# Changes to a nanobody directed at a four helix bundle protein

The target is a four helix bundle protein from the Patescibacteria group.

Target sequence: MAIRRYRDLLVWQKAHKAALKVFALFKKARKTSATYEIWKQTIRAAFSIPANIAEGYHSHRGKTFVSKLEIARGETGEIDYWVLVLFEIGEIDKETYQTLAQDYTEILVMLNSLIQKSV

Starting nanobody (VHH), numbered sequentially rather than by an antibody scheme: DVQLVESGGGLVQPGGSLRLSCVASGFTLSNYFVGWVRQAPGKGLEWVSDIFPSGDAYYADSVKGRFAISRDNAKNTLYLQMNRLKPEDTAVYYCARHSGYGFIGDVDDIDIAGQGTQVTVSS

A model of the two together, with the target as the first chain:
Amino acid sequence: MAIRRYRDLLVWQKAHKAALKVFALFKKARKTSATYEIWKQTIRAAFSIPANIAEGYHSHRGKTFVSKLEIARGETGEIDYWVLVLFEIGEIDKETYQTLAQDYTEILVMLNSLIQKSV
Amino acid sequence: DVQLVESGGGLVQPGGSLRLSCVASGFTLSNYFVGWVRQAPGKGLEWVSDIFPSGDAYYADSVKGRFAISRDNAKNTLYLQMNRLKPEDTAVYYCARHSGYGFIGDVDDIDIAGQGTQVTVSS
Repeated sequence: MAIRRYRDLLVWQKAHKAALKVFALFKKARKTSATYEIWKQTIRAAFSIPANIAEGYHSHRGKTFVSKLEIARGETGEIDYWVLVLFEIGEIDKETYQTLAQDYTEILVMLNSLIQKSV
Repeated sequence: DVQLVESGGGLVQPGGSLRLSCVASGFTLSNYFVGWVRQAPGKGLEWVSDIFPSGDAYYADSVKGRFAISRDNAKNTLYLQMNRLKPEDTAVYYCARHSGYGFIGDVDDIDIAGQGTQVTVSS
């Protein structure tokens, strides 16, 4: 069995790619002080997902890995909320919202499966 | 009731091309993580490629740049275009639906697969 890194996890790759999409949107956004605070929460949640996956993966104990995956799953729910907020306050358009929402739905499904497989 | 049926395999010379098809019935392909795995003679299952509901596609290192996965949602059909085929690509190719997803190249979460189609690359 080959030695695996967290970057070999497809859920990590998808979560990382989705977080970079959120960051690119932030860089393009015309920000006010109020909308900047919403963007900060969104970015924090987006990057927390792959960060927790990576942290858990380097734990060789299944319990710690599952614990970090559960945190990442919770953050997937949080980013779903913030992406909806960005859409409803007009910071992102409907097509962008739908793309991000689908990405995070896929990440949630992958995290659920990985958590069940690891327990 | 749930079924995957592969076709399009055959005998081809090195450097040749084949297109595999997989028709799904009993479920909608675009709602699932689906893809291709293969089994060479005397070897275990090897992951080849997956396509996600979003359309994002992923490939094993051994096939990147030569193989292309695609999905026709209207026909509920999955495709694998295989170009620049090598003798090492000789295998039975299976269309597969995943119940979930964890590691790159993981075949442990396949819940439905077809009967397979033989691809033989020989000079």

Every structure and binding outcome described here is computed, not measured.

## The CDR3 tip and the CDR2 aspartate

The first candidate combines Y101I and I104Y, and predicted binding moves upward. Binder I101 keeps the tyrosine's packing against target M110 and its backbone hydrogen bond to S113, but leaves L10. Binder I104 lay against target D8 and L10, with a main-chain hydrogen bond to D8; Y104 instead covers R4, D8 and L9 and hydrogen-bonds to Y57.

Binder F103 also shifts, trading target R4 and Y57 for the hydrophobic F65 and L114 and a main-chain hydrogen bond with L10, while binder F33 loses target M110. Better burial of F103 may explain the gain, though neither change can be credited alone. Both are carried forward.

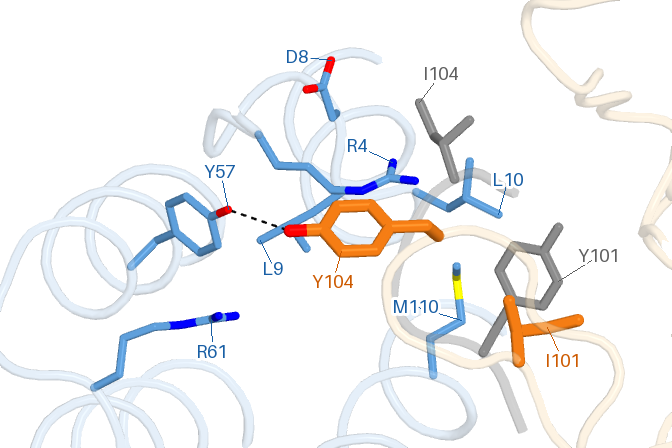
Y101I and I104Y near target R4, D8, L9, L10, Y57 and M110, with old side chains gray, new ones orange and target residues blue. Dashes in these pictures mark polar contacts in a single prediction; a bond that most other predictions lack is treated as absent in the text.

With D56N, the predicted grip on the target loosens greatly. Binder D56 forms salt bridges with target K14 and K17, although the acidic D103 and E106 are also close. The variant cannot be placed reliably on the target. Asparagine is similar in size but neutral, which suggests that attraction to the lysines outweighs repulsion from the acids.

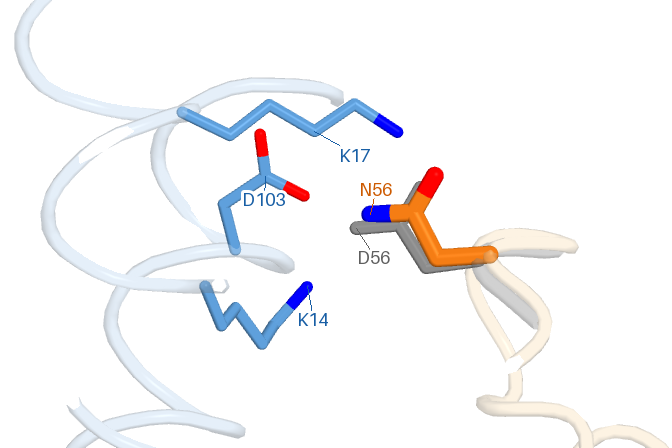
D56N laid onto the earlier design's pose, beside target K14, K17 and D103.

The expected effect of Y104P on affinity is strongly detrimental. Where the binder's tyrosine covers target R4, D8 and L9 and bonds to Y57, proline only grazes D8 and L10. Binder F103 also loses its main-chain hydrogen bond with target L10, so the constrained proline backbone probably disturbs the neighboring loop as well.

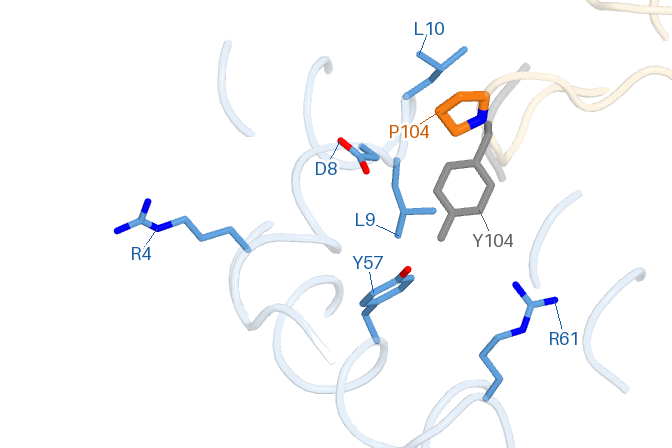
Y104P with target R4, D8, L9, L10 and Y57.

Changing D56L and G100L together makes the modelled hold much looser. No dependable pose emerges. Leucine cannot replace the salt bridges from binder D56 to target K14 and K17, and it adds bulk where binder G100 just brushes target S113. The lost charge could suffice, given D56N, but this candidate does not separate the effects.

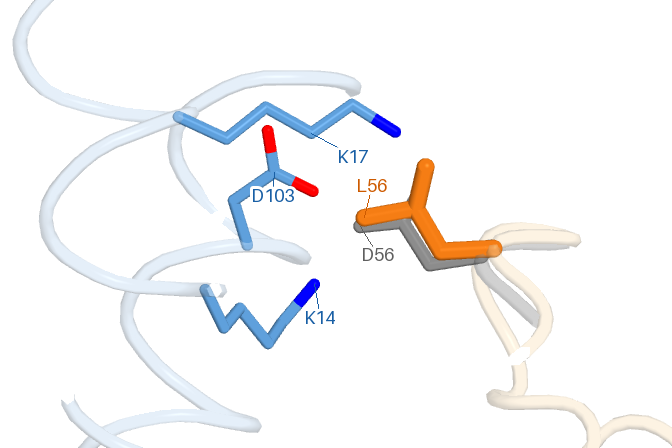
D56L laid onto the earlier design's pose, near target K14, K17 and D103.

G100S is predicted to destabilize the complex. Serine turns the glycine's faint contact with target S113 into a hydrogen bond, but binder F103 comes away from target F65. The new polar contact apparently does not repay the hydrophobic packing lost further along the loop.

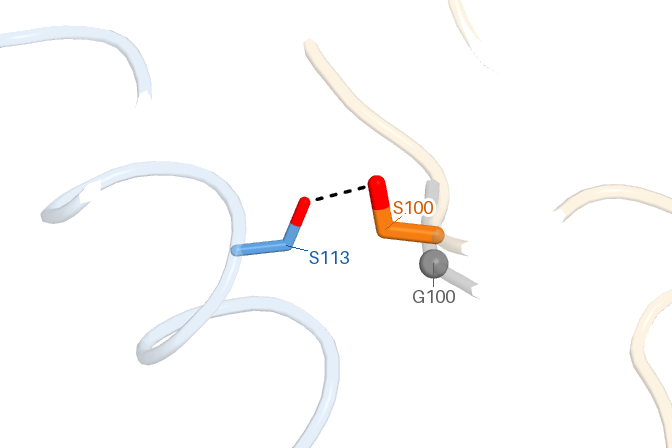
G100S beside target S113.

## Aromatic contacts in CDR2 and CDR3

If F52Y is tested, it should come out far behind the best design so far. Binder F52 rests against target K14, E106 and M110, whereas the tyrosine variant finds no convincing binding arrangement. The only addition is a hydroxyl, so the site may lack either room or a hydrogen-bonding partner at the tip of the ring.

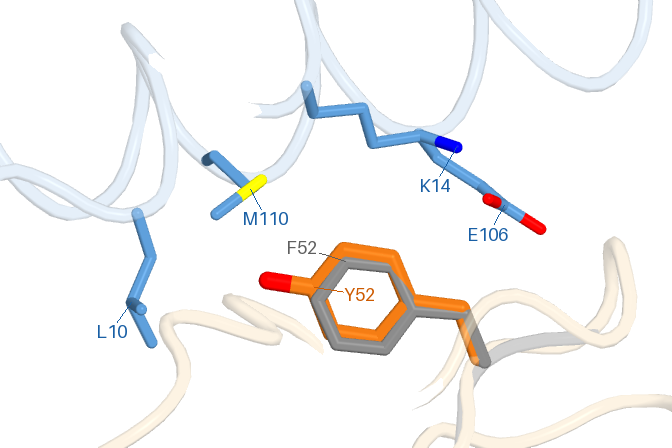
F52Y laid onto the earlier design's pose, among target L10, K14, E106 and M110.

For F52I with D109S, the direction of predicted binding is sharply downward. These changes remove the binder's ring from target K14, E106 and M110 and the salt bridge from binder D109 to target K117, and the resulting pose is uncertain. A shorter, branched side chain may fill the phenylalanine's space poorly, but either change could contribute.

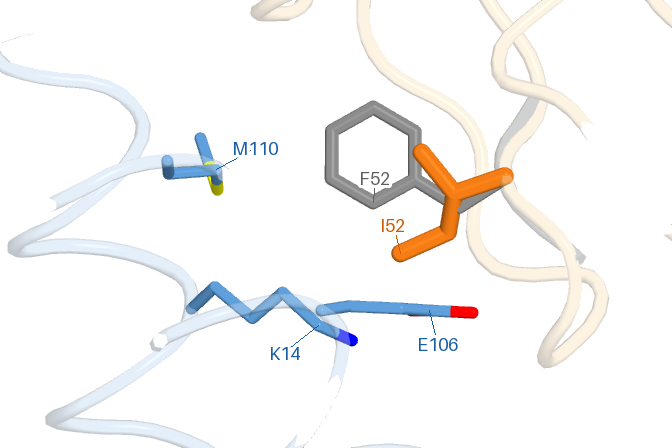
F52I laid onto the earlier design's pose, with target K14, E106 and M110.

The computed grip of the variant carrying F52W and G105T loosens markedly. Tryptophan enlarges the ring facing target K14, E106 and M110, and threonine adds a branched side chain where binder G105 skims target L10. Crowding is plausible at either site, but without a trustworthy pose the cause remains open.

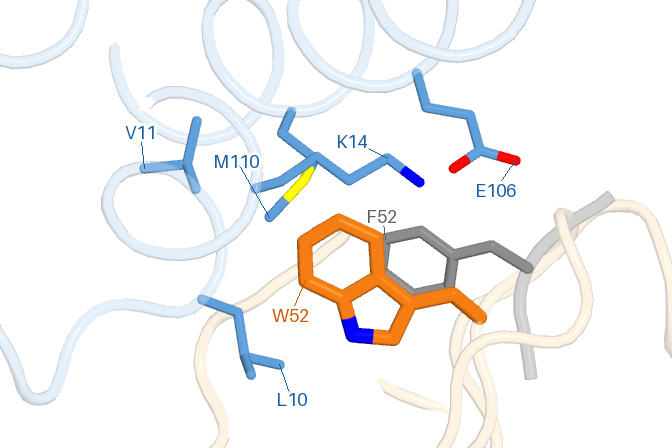
F52W among target L10, V11, K14, E106 and M110.

Y104L is expected to be highly detrimental to affinity. Leucine lacks both the flat ring that lies across target R4, D8 and L9 and a hydroxyl for bonding to Y57, and the variant has no well-defined placement. Together with the proline result, this suggests that hydrophobicity alone is insufficient at binder position 104.

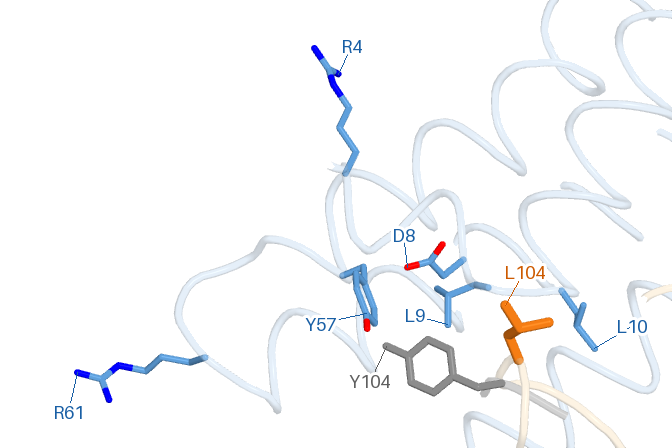
Y104L with target R4, D8, L9, L10 and Y57.

## Along the target helix from E106 to K117

The next change is D109W, and the binder's predicted hold becomes tighter. The aspartate's salt bridge with target K117 gives way to tryptophan packing against S113 and K117. Lysine offers a long hydrocarbon stem as well as a charge, and covering this surface seems more useful than an exposed ion pair, perhaps because binder D106 can still pair with the lysine. D109W joins Y101I and I104Y in the best design so far.

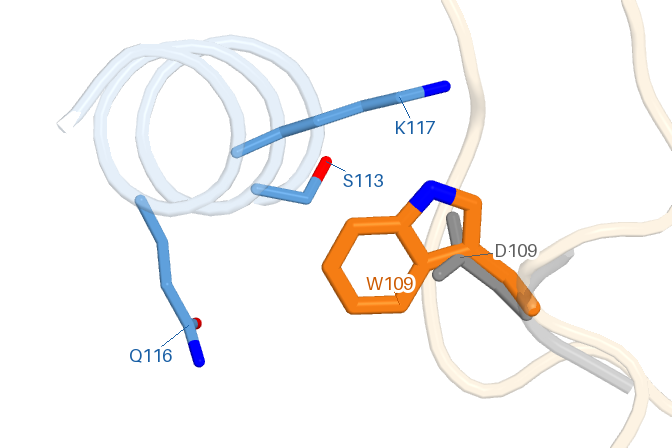
D109W beside target S113, Q116 and K117.

S54N strongly destabilizes the modelled complex. Binder S54 hydrogen-bonds to target E106 through both backbone and side chain, and no reliable pose survives its replacement. Asparagine can also donate hydrogen bonds, but its larger amide probably does not fit the geometry that suits a short hydroxyl.

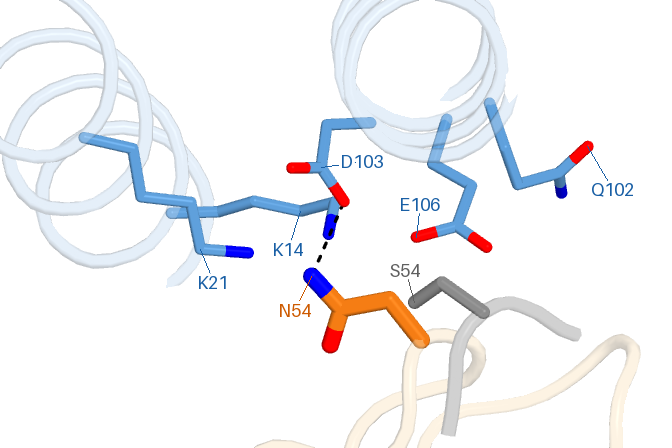
S54N near target K14, Q102, D103 and E106.

In a test, G102L would be expected to fall well behind the best design so far. Binder G102 makes only glancing contact with target L10 and L114, and leucine does little more against L10 and M110. Binder I101 gains target V109, but binder F103 loses target F65 and binder Y104 loses target D8. As at position 100, glycine may serve mainly to let the loop seat its aromatic residues.

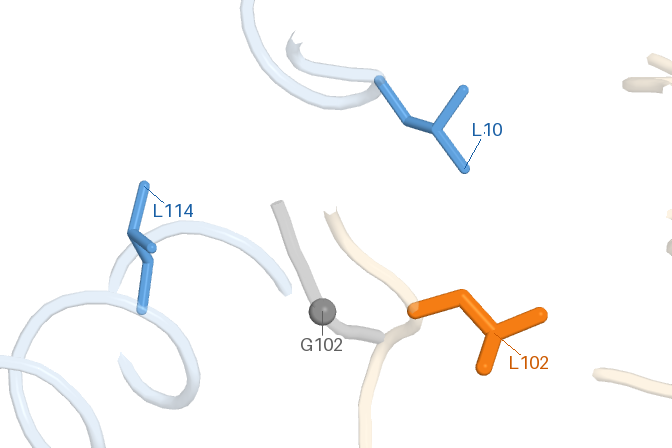
G102L with target L10 and L114.

With W109Y, computed binding moves upward. Tyrosine keeps the tryptophan's packing against target S113, gives up that against K117, and adds a hydrogen bond to the S113 backbone. Elsewhere, binder Y104 loses its hydrogen bond to target Y57, which therefore appears dispensable. Across aspartate, tryptophan and tyrosine, position 109 seems to prefer a ring beside target S113, especially one with a polar anchor. Y109 is carried forward.

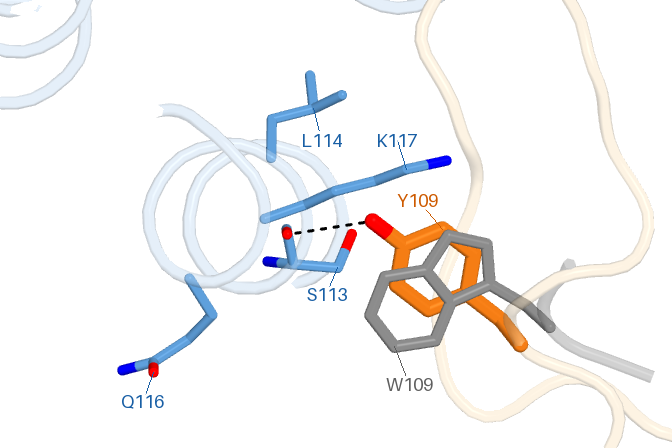
W109Y beside target S113, L114, Q116 and K117.

## The loops around target L10, K14 and V109

The predicted grip of the G105Y variant is much looser. Binder G105 lightly touches target L10, while tyrosine finds no consistent partner. Binder F103 loses both its main-chain bond with target L10 and its packing against L69, and binder Y104 parts from target R4. The added ring seems to distort the loop while contributing nothing itself.

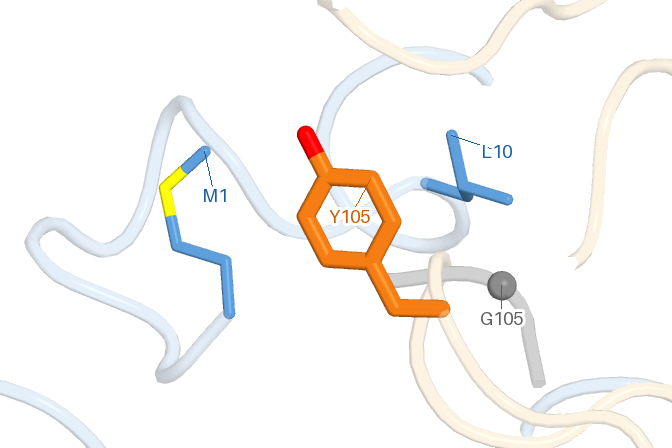
G105Y with target M1 and L10.

The joint effect of F52N and D106W on predicted affinity is severely detrimental. A small polar amide replaces the binder's ring against target K14, E106 and M110, and tryptophan removes the charge that pairs binder D106 with target K117. The variant cannot be positioned with confidence, and the loss cannot be divided between the changes.

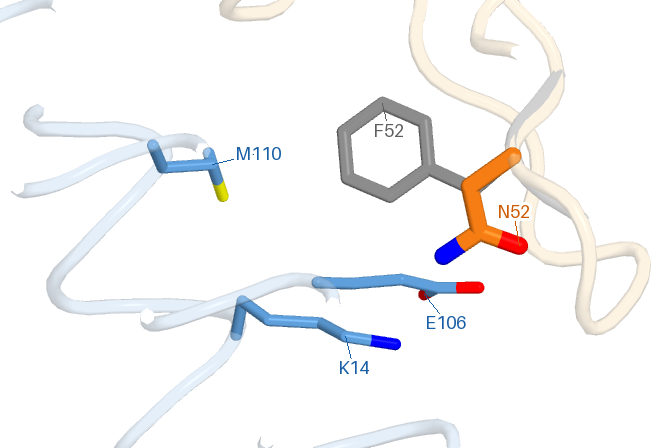
F52N laid onto the earlier design's pose, near target K14, E106 and M110.

When the changes are S54L and I101H, the computed hold is far looser. Leucine cannot make the side-chain hydrogen bonds that binder S54 now forms with target K14 and E106. Histidine puts a polar ring where binder I101 packs against target M110 and makes a backbone hydrogen bond to S113. Either could be responsible, and there is no credible pose to distinguish them.

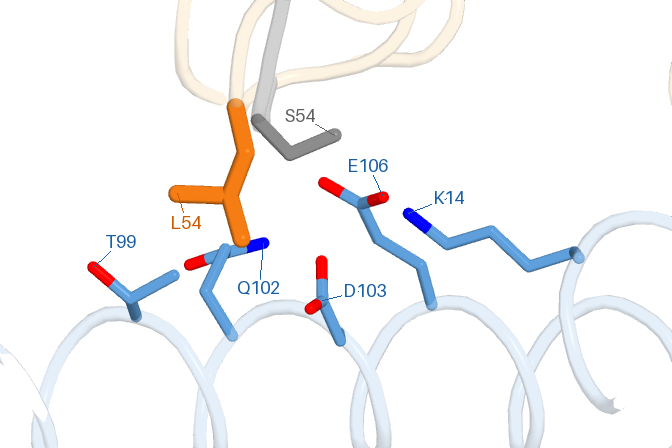
S54L laid onto the earlier design's pose, near target K14, Q102, D103 and E106.

The predicted outcome of S99G is a greatly destabilized complex. At this binder position, serine and glycine alike only graze target V109, so the contacts do not explain the result. Extra flexibility near the base of CDR3 is one possibility.

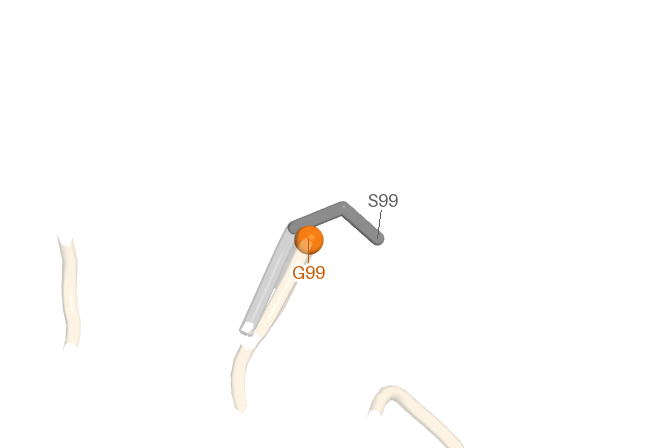
S99G, with no target residue close enough to be drawn.

If Y104L is tested in the design that now carries Y109, it should trail the best design so far by a wide margin. Leucine settles against target L10 instead of the tyrosine's partners R4, D8 and L9. Binder S54 also loses its hydrogen bond to target K14, and binder F103 leaves target L69. Since Y104 no longer bonds to target Y57 in this background, its advantage probably lies in the reach and shape of its ring.

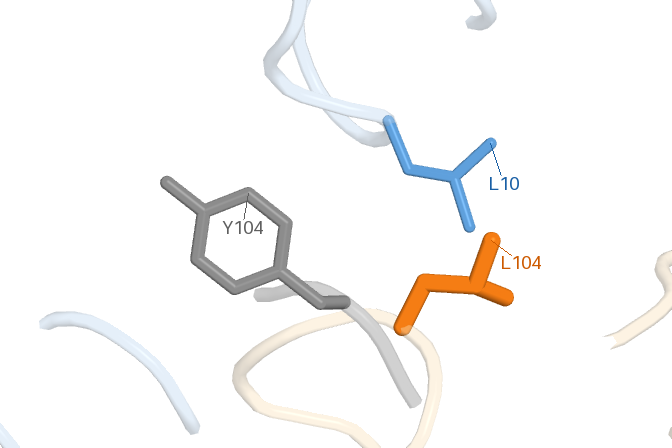
Y104L beside target L10, with the old binder laid onto the new pose.

## The whole interface

The best design overall carries Y101I, I104Y and D109Y, the last reached by way of tryptophan. It is predicted to bind far better than the starting nanobody, with moderate confidence in the modelled interface.

Final sequence: DVQLVESGGGLVQPGGSLRLSCVASGFTLSNYFVGWVRQAPGKGLEWVSDIFPSGDAYYADSVKGRFAISRDNAKNTLYLQMNRLKPEDTAVYYCARHSGIGFYGDVDYIDIAGQGTQVTVSS

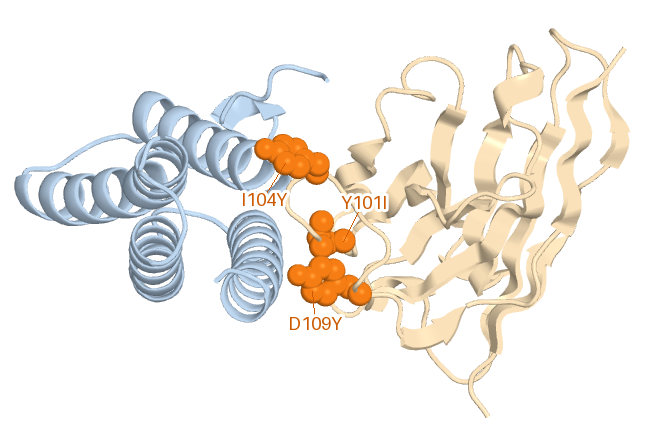
The whole final complex, with the target pale blue, the binder pale orange and the side chains that differ from the start as orange spheres.

The predictions favor a CDR3 that presents well-placed aromatic and hydrophobic side chains. Binder F103 nestles among target L9, F65, L69 and L114 and pairs its backbone with L10, binder Y104 spans target R4, D8 and L9, and binder I101 covers target M110. At binder position 109, tyrosine is the best of the residues tried, both packing against and hydrogen-bonding to target S113. The binder's acidic D106 and D108 pair with target K117.

In CDR2, they favor phenylalanine at 52 against target K14, E106 and M110, a small hydroxyl at 54 for target K14 and E106, and a negative charge at 56 for target K14 and K17. Binder F33 and P53 add packing around target E106, as binder W47 and Y58 do at target L10, although these positions are not varied.

The predictions disfavor replacing the binder's glycines at 100, 102 and 105 or its serine at 99, and exchanging the ring at 104 for leucine or proline. Even the conservative changes F52Y, S54N and D56N carry large predicted costs. A new contact appears worthwhile only if CDR2 keeps its fit and F103 stays seated among its hydrophobic partners.